Designing a minibinder against the tube protein Hcp

The target was Hcp from Rhodospirillales, a protein whose rings stack into the tube of the bacterial type VI secretion system.

Target sequence, possibly one domain of the protein: MALYMKFGAVKGDVTEKGHEQWLLIESISLGFSRYLTSAVGAGQNREGSTPDFQDIHITRMTDRSTPELMKEALHGGKGVEVTFDFTTSDKDPFVYYQVKLFDVLIGSYQQSGSGGGAGNRPVDSISLNFRKFEAKYVQKKVDGTPGESKLAGYDLSKAVAHL

Starting binder, 69 residues: SPEEAEFQRKMADSRRRADEFLAANGSEDAFHKLLGEIMNKFENMSPKYLAMAFMFPFQFIGKFMKANQ

Predicted complex (target, then binder):
Amino acid sequence: MALYMKFGAVKGDVTEKGHEQWLLIESISLGFSRYLTSAVGAGQNREGSTPDFQDIHITRMTDRSTPELMKEALHGGKGVEVTFDFTTSDKDPFVYYQVKLFDVLIGSYQQSGSGGGAGNRPVDSISLNFRKFEAKYVQKKVDGTPGESKLAGYDLSKAVAHL
Amino acid sequence: SPEEAEFQRKMADSRRRADEFLAANGSEDAFHKLLGEIMNKFENMSPKYLAMAFMFPFQFIGKFMKANQ
């Protein structure tokens, strides 16, 4: 399984067919929580609170996109569109999960590495702040081919679904 | 609301199944089967809850990828 990122018009080092010049991502994390305030004998209408999405955090090895991403982290004020493509490991890989983020700003950019060990390239640790997402799930059939797809979206600025 | 309670039950069960799967070191084929079953649980919910359910794969896939590094 692989994870590729497209960050606006920024070009990376991926050569895999279908994702040429995308960014290879090693790890991704997102947290969110819904806090339902409920006191004993209090409000029984626990209509869910707005989800509190944490920023998305990614790690990757440096590539040709690092200078442009650092520039965006330092000077970016207009959000960009970001796409994550999660691919299968089948002989004919396909995107089984896709997430698009809208109005993305880089919240933090950290780089670490060693000067001569087995880890040859620095690791970039990046946080992404976003306002809205759209996601597509594609079921993997038993034969390893794409099945049914489902779509959803959420606008954090309005706390509503939008697809 | 009844729909909120349904969502919370489905989400709690989904997280439990994902945690058990990760602890058992399941295969990539089993991963896709479980993910599909989980996503199907939410398909008839209102748009708000369906959208929130679509953030579950982020967490599950992220943990599965990390476990297989």
């Amino acid at each position: 399984m692989a994870l590729y990122m497209k960050f606006g018009a920024v070009k990376g080092d991926v050569t895999e067919k279908g994702h040429e010049q995308w960014l290879l991502i090693e790890s991704i994390s997102l947290g969110f929580s819904r806090y339902l305030t409920s006191a004993v004998g209090a409000g029984q209408n626990r209509e869910g609170s707005t989800p509190d999405f944490q920023d998305i955090h990614i790690t990757r090895m440096t590539d040709r996109s690092t200078p442009e991403l650092m520039k965006e982290a330092l000077h970016g004020g207009k959000g960009v569109e970001v796409t994550f493509d999660f691919t299968t490991s089948d002989k004919d890989p396909f995107v089984y999960y896709q997430v698009k983020l809208f109005d993305v700003l880089i919240g933090s950019y950290q780089q670490s590495g060693s000067g001569g060990g087995a880890g040859n390239r620095p690791v970039d640790s990046i946080s992404l702040n976003f306002r809205k997402f759209e996601a597509k799930y594609v079921q993997k059939k038993v034969d390893g081919t794409p099945g049914e797809s489902k779509l959803a979206g959420y606008d954090l600025s309005k706390a509503v679904a939008h697809l | 609301s009844p729909e909120e309670a349904e969502f919370q039950r489905k989400m709690a069960d989904s997280r439990r199944r994902a945690d058990e799967f990760l602890a058992a070191n399941g295969s990539e084929d089993a991963f896709h089967k479980l993910l599909g079953e989980i996503m199907n649980k939410f398909e008839n919910m209102s748009p708000k809850y369906l959208a929130m359910a679509f953030m579950f794969p982020f967490q599950f896939i992220g943990k599965f990828m990390k476990a297989n590094q």

The site spanned strands and neighboring loops rich in hydrophobic side chains, including the target's L30, F86, Y96, Y97, F133 and Y137, along with the charged K140 and K150. The binder met it mainly with its second and third helices. All structures and binding outcomes here were computed, not measured.

1. H32L, in the binder's second helix, was computed to be unfavorable relative to the starting design. Histidine had rested against the target's Y96 and K140, whereas leucine reached only Y96. The binder's F31 also lost target Y96, and its E43 lost target K150, although its M65 gained target M1. A polar ring may suit this partly charged spot better.

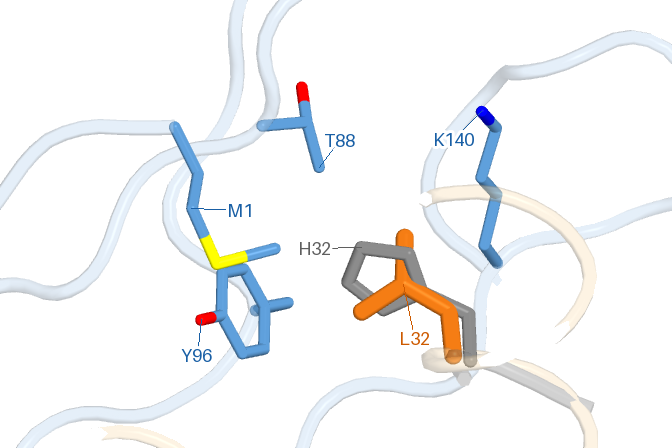
H32L beside target Y96 and K140, with the old side chain in gray, the new in orange and target residues in blue. These views use one predicted model apiece and draw its polar contacts as dashes; the text follows the consensus of the predictions, so the two can differ.

2. L35W in the second helix and F54R in the third made a candidate far less likely to bind, by the model. It could not be placed reliably. Leucine had touched the target's Y96 and Y137, and phenylalanine had lain along target A135 to Y137 and K150 to A152. Added bulk, or a positive charge near lysines, could have been responsible.

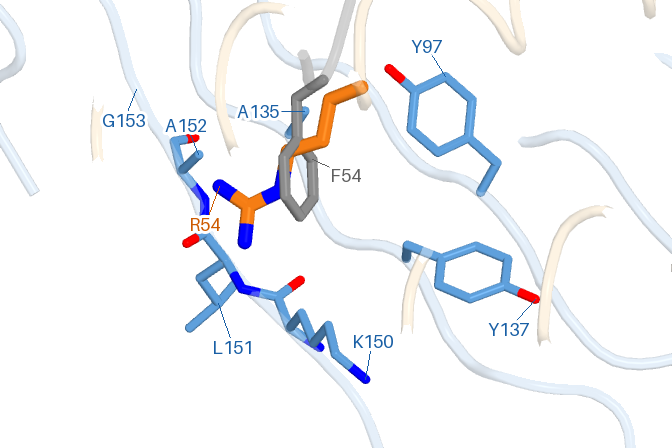
F54R overlaid on the earlier design's pose, near target Y97, Y137 and K150.

3. F54M was superior by the score and became the running best. Methionine kept the backbone hydrogen bond to the target's Y97 and all of phenylalanine's packing partners, while the binder's M55 gained target V99. Such similar contacts explained little, but a flexible hydrophobic chain may have settled more easily against the strands.

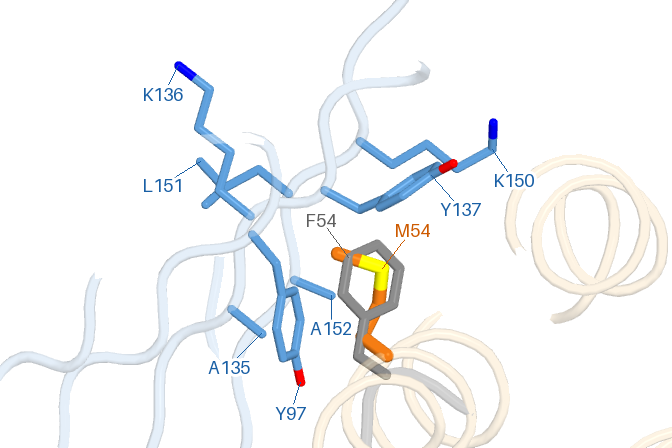
F54M among target Y97, A135, K136 and Y137.

4. I61L, in the third helix, left the candidate less likely to bind than the running best, by the model. Both isomers touched the target's F86, Y96 and Y97, and the binder's A51 gained target G153. The contacts did not account for the drop, though isoleucine's branching may fit these rings better.

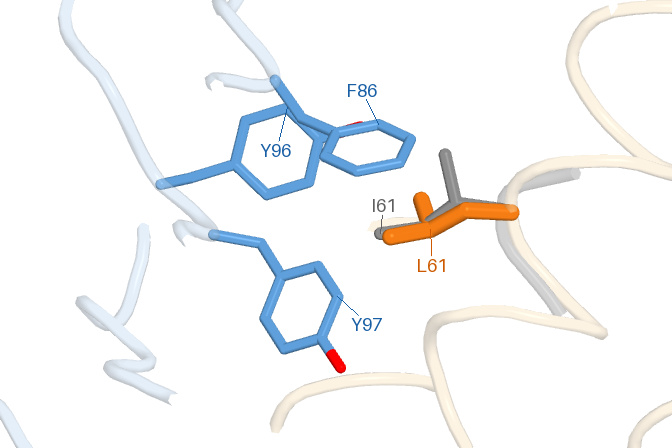
I61L with target F86, Y96 and Y97.

5. K48E, early in the third helix, was computed to be strongly unfavorable. Lysine had hydrogen-bonded to the backbone of the target's G48, but with glutamate no dependable binding pose emerged. Glutamate cannot donate that bond, and the target's nearby E47 may have repelled it.

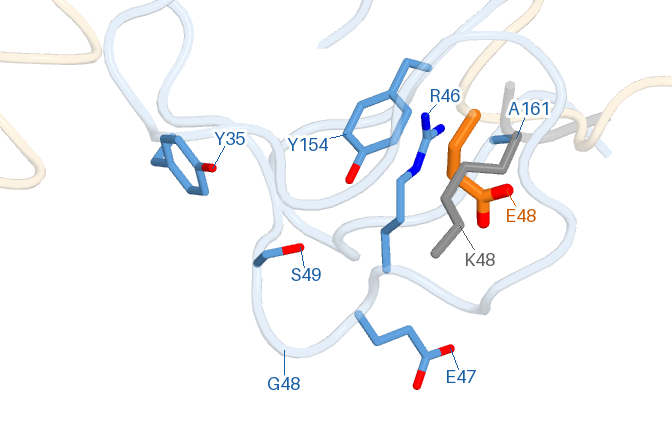
K48E with target E47, G48 and Y154.

6. Pairing E28S in the second helix with I61E in the third was far inferior by the score, and the binder's placement became uncertain. Its E28 had touched the target's M1 and hydrogen-bonded to S89, while its I61 had nestled against target F86, Y96 and Y97. Burying a charge among those rings was probably costly, but the shorter serine may also have contributed.

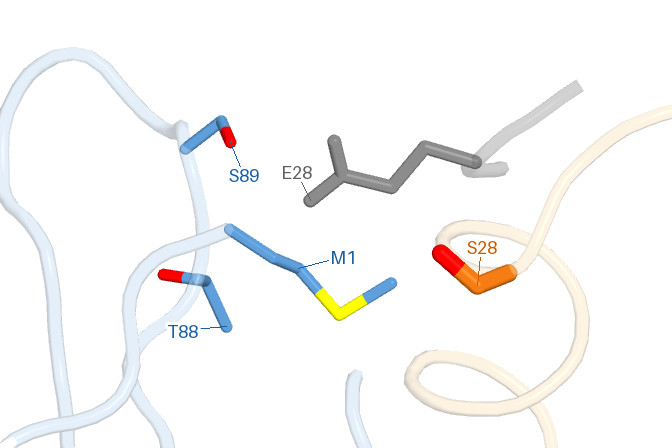
E28S superimposed on the earlier design's pose, near target M1, T88 and S89.

7. With P57G and F58L, neighbors in the third helix, the candidate was more likely to bind, by the model, and became the running best. Glycine only grazed the target's Y97, where proline had packed. Leucine kept target L30 and V99 and added F86, but gave up I28, I56, F84 and Y97. The binder's F56 gained target F32, while its M54 and M55 shed some contacts. Removing a proline and a bulky ring may have let the helix reseat, though neither mutation was tested alone.

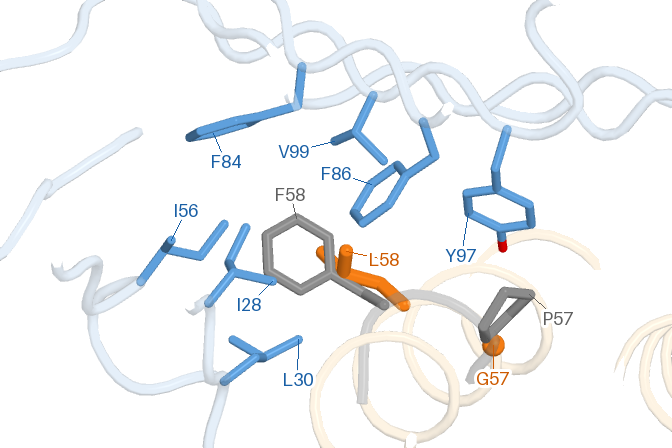
F58L and P57G with target L30, F86, Y97 and V99.

8. S1R, at the binder's N-terminus, was computed to be neutral and was not kept. Serine's backbone had hydrogen-bonded to the target's E47, while arginine found no lasting partner. That bond therefore seemed to matter little.

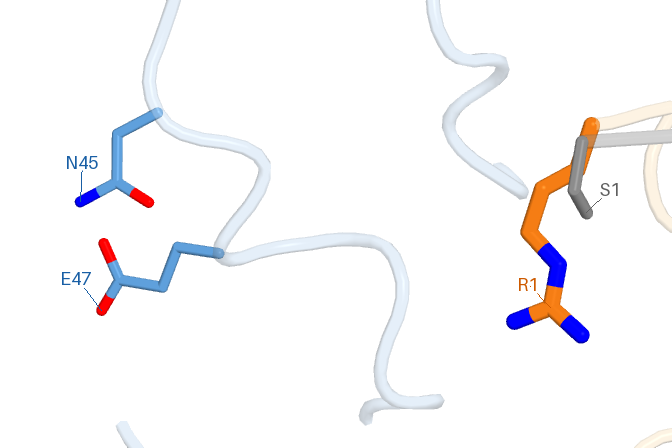
S1R near target N45 and E47.

9. R15Y, in the first helix, was level with the running best by the score and was set aside. Both side chains only brushed the target's F32, so the new aromatic ring added no real packing.

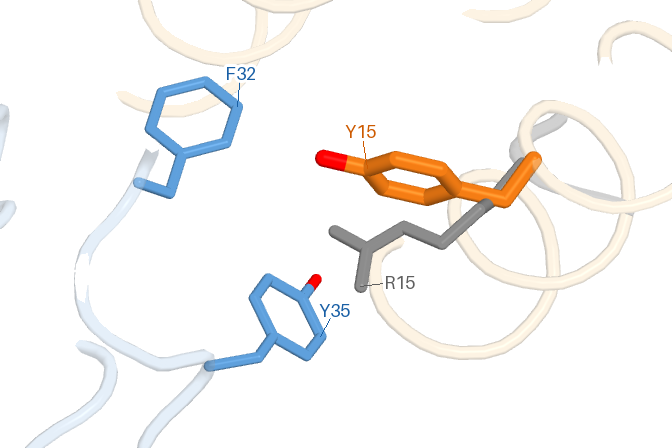
R15Y near target F32 and Y35.

10. L58M left the candidate about as likely to bind, by the model, so leucine stayed. Methionine retained the target's L30, F86 and V99 and also reached I28 and I56. This hydrophobic patch apparently accepted either chain, and extra contacts brought no predicted benefit.

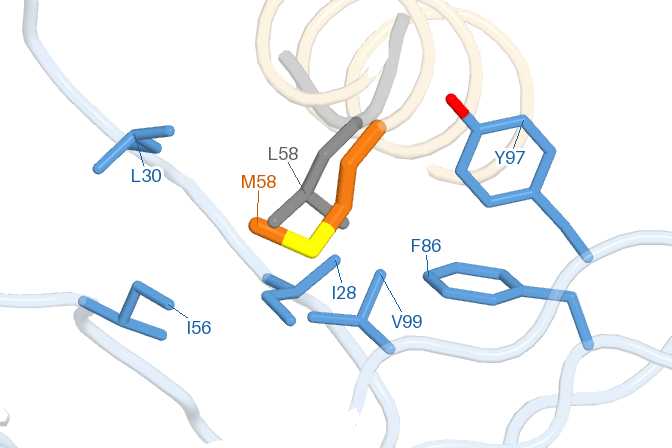
L58M among target I28, L30, I56, F86 and V99.

11. Together, E28F and M55F were computed to be strongly unfavorable. At binder position 28, phenylalanine kept the target's M1 and added T88 and Y96, but lost the hydrogen bond to S89. At position 55 in the third helix, it kept methionine's partners, target L30, F53, F130 and F133, and added F32. The binder's F31 also lost target M1. The missing polar bond was a plausible cause, but the pairing left that unresolved.

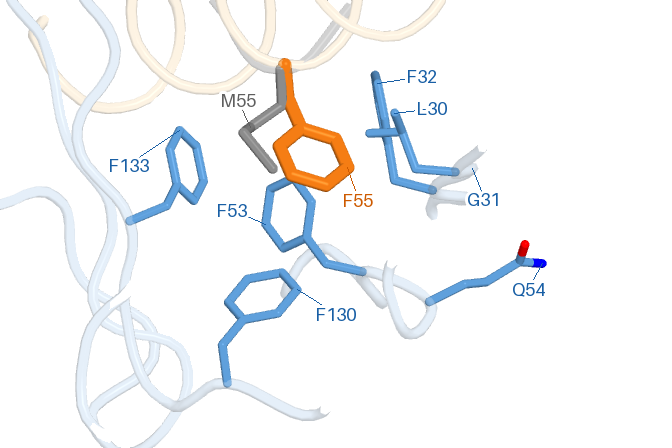
M55F with target L30, F32, F53, F130 and F133.

12. The candidate carrying D29N and M52I was comparable to the running best by the score and was not adopted. In the second helix, asparagine turned a salt bridge with the target's K140 into a hydrogen bond. In the third, isoleucine kept target P51 and added F53. Each replacement preserved much of the original chemistry, which may explain the tie.

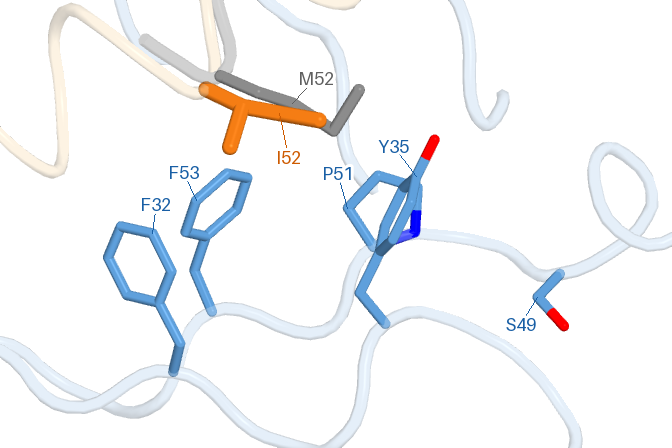
M52I near target P51 and F53.

13. E4Q, in the first helix, made no appreciable difference to the score and was dropped. Faint contact with the target's E47 gave way to equally faint contact with G48, suggesting that the charge mattered little here.

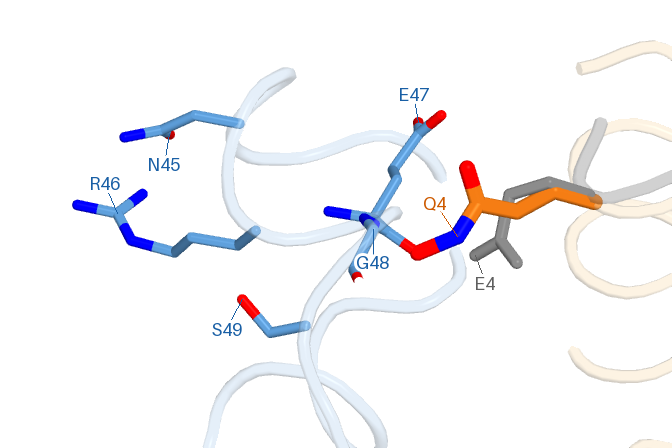
E4Q beside target E47 and G48.

14. Combining A12S and F56L was computed to be neutral, leaving the running best unchanged. Neither residue at binder position 12, in the first helix, held a target contact. In the third helix, leucine leaned on the target's F32 as phenylalanine had, so an aromatic ring seemed unnecessary.

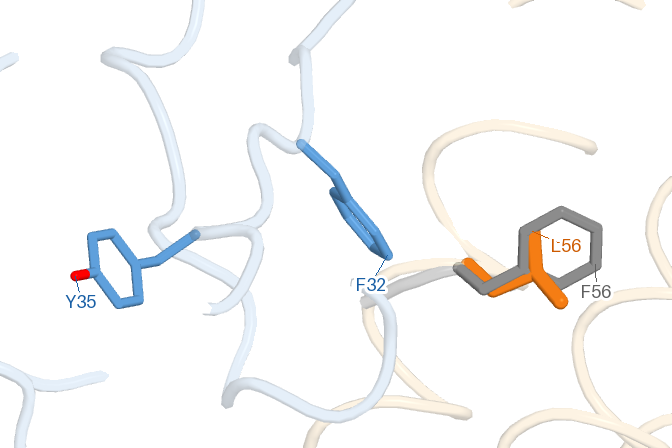
F56L near target F32 and Y35.

15. With R15Q, the binder was about as likely to bind, by the model, and arginine was retained. Glutamine lost the glancing contact with the target's F32. As with tyrosine, the result suggested that this position contributed little.

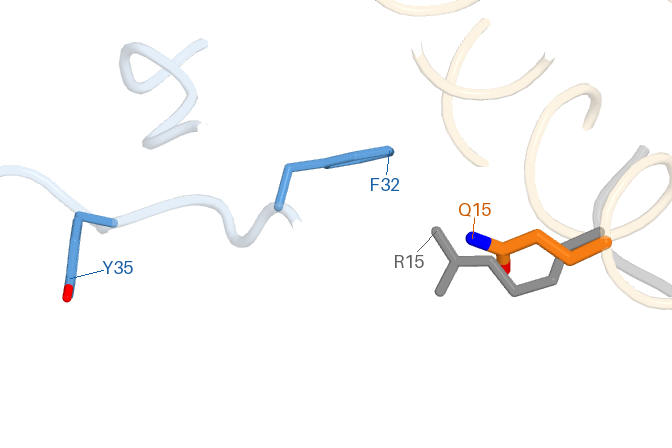
R15Q with target F32 and Y35.

16. H32L with M55W was on a par with the running best by the score and was not carried forward. Leucine again lost the target's K140, while tryptophan kept methionine's partners and added target I56. Elsewhere, the binder's G36 lost its backbone bond to target Y137, and its E28 gained one to the backbone of target M1. Tryptophan may have offset a cost from leucine, but H32L alone had been tested only on the starting design.

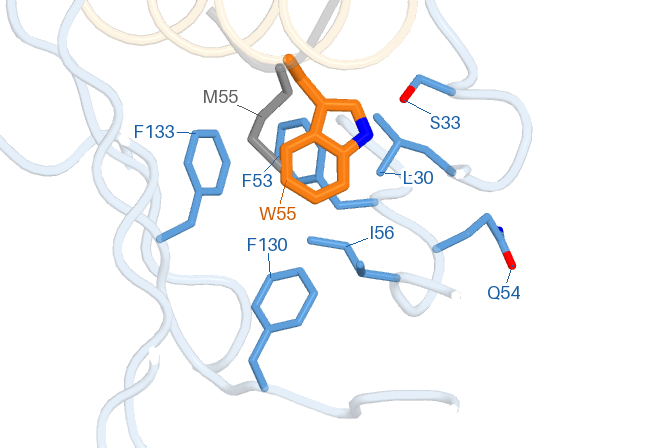
M55W among target L30, F53, I56, F130 and F133.

The overall best was candidate 7, carrying F54M, P57G and F58L. It was far superior to the starting design by the score, with a confidently predicted interface.

Final binder: SPEEAEFQRKMADSRRRADEFLAANGSEDAFHKLLGEIMNKFENMSPKYLAMAMMFGLQFIGKFMKANQ

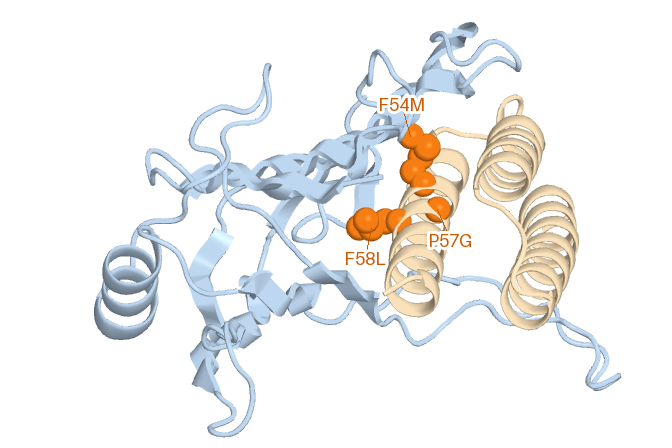
The final complex, with the target in pale blue, the binder in pale orange and side chains that differ from the start as orange spheres.

The predictions favored a hydrophobic third helix against the target's strands. That meant methionine at binder position 54 along target A135 to Y137, leucine or methionine at 58 against target L30, F86 and V99, and isoleucine at 61 against target F86, Y96 and Y97. Glycine at binder position 57 was favored in combination with L58. Binder M55 covered target F53, F130 and F133, where tryptophan was also tolerated in one pairing.

Around this core, the predictions favored keeping the binder's H32 beside target K140, its L35 against target Y96 and Y137, and its K48 rather than an acid. Binder E28, bonded to target S89, also looked worth keeping, although it was only replaced in pairs. Binder positions 1, 4, 12 and 15 offered little. The computed results argued against putting charges into the hydrophobic face at 54 or 61, also tested only in pairs, and against assuming that more contacts make a better design.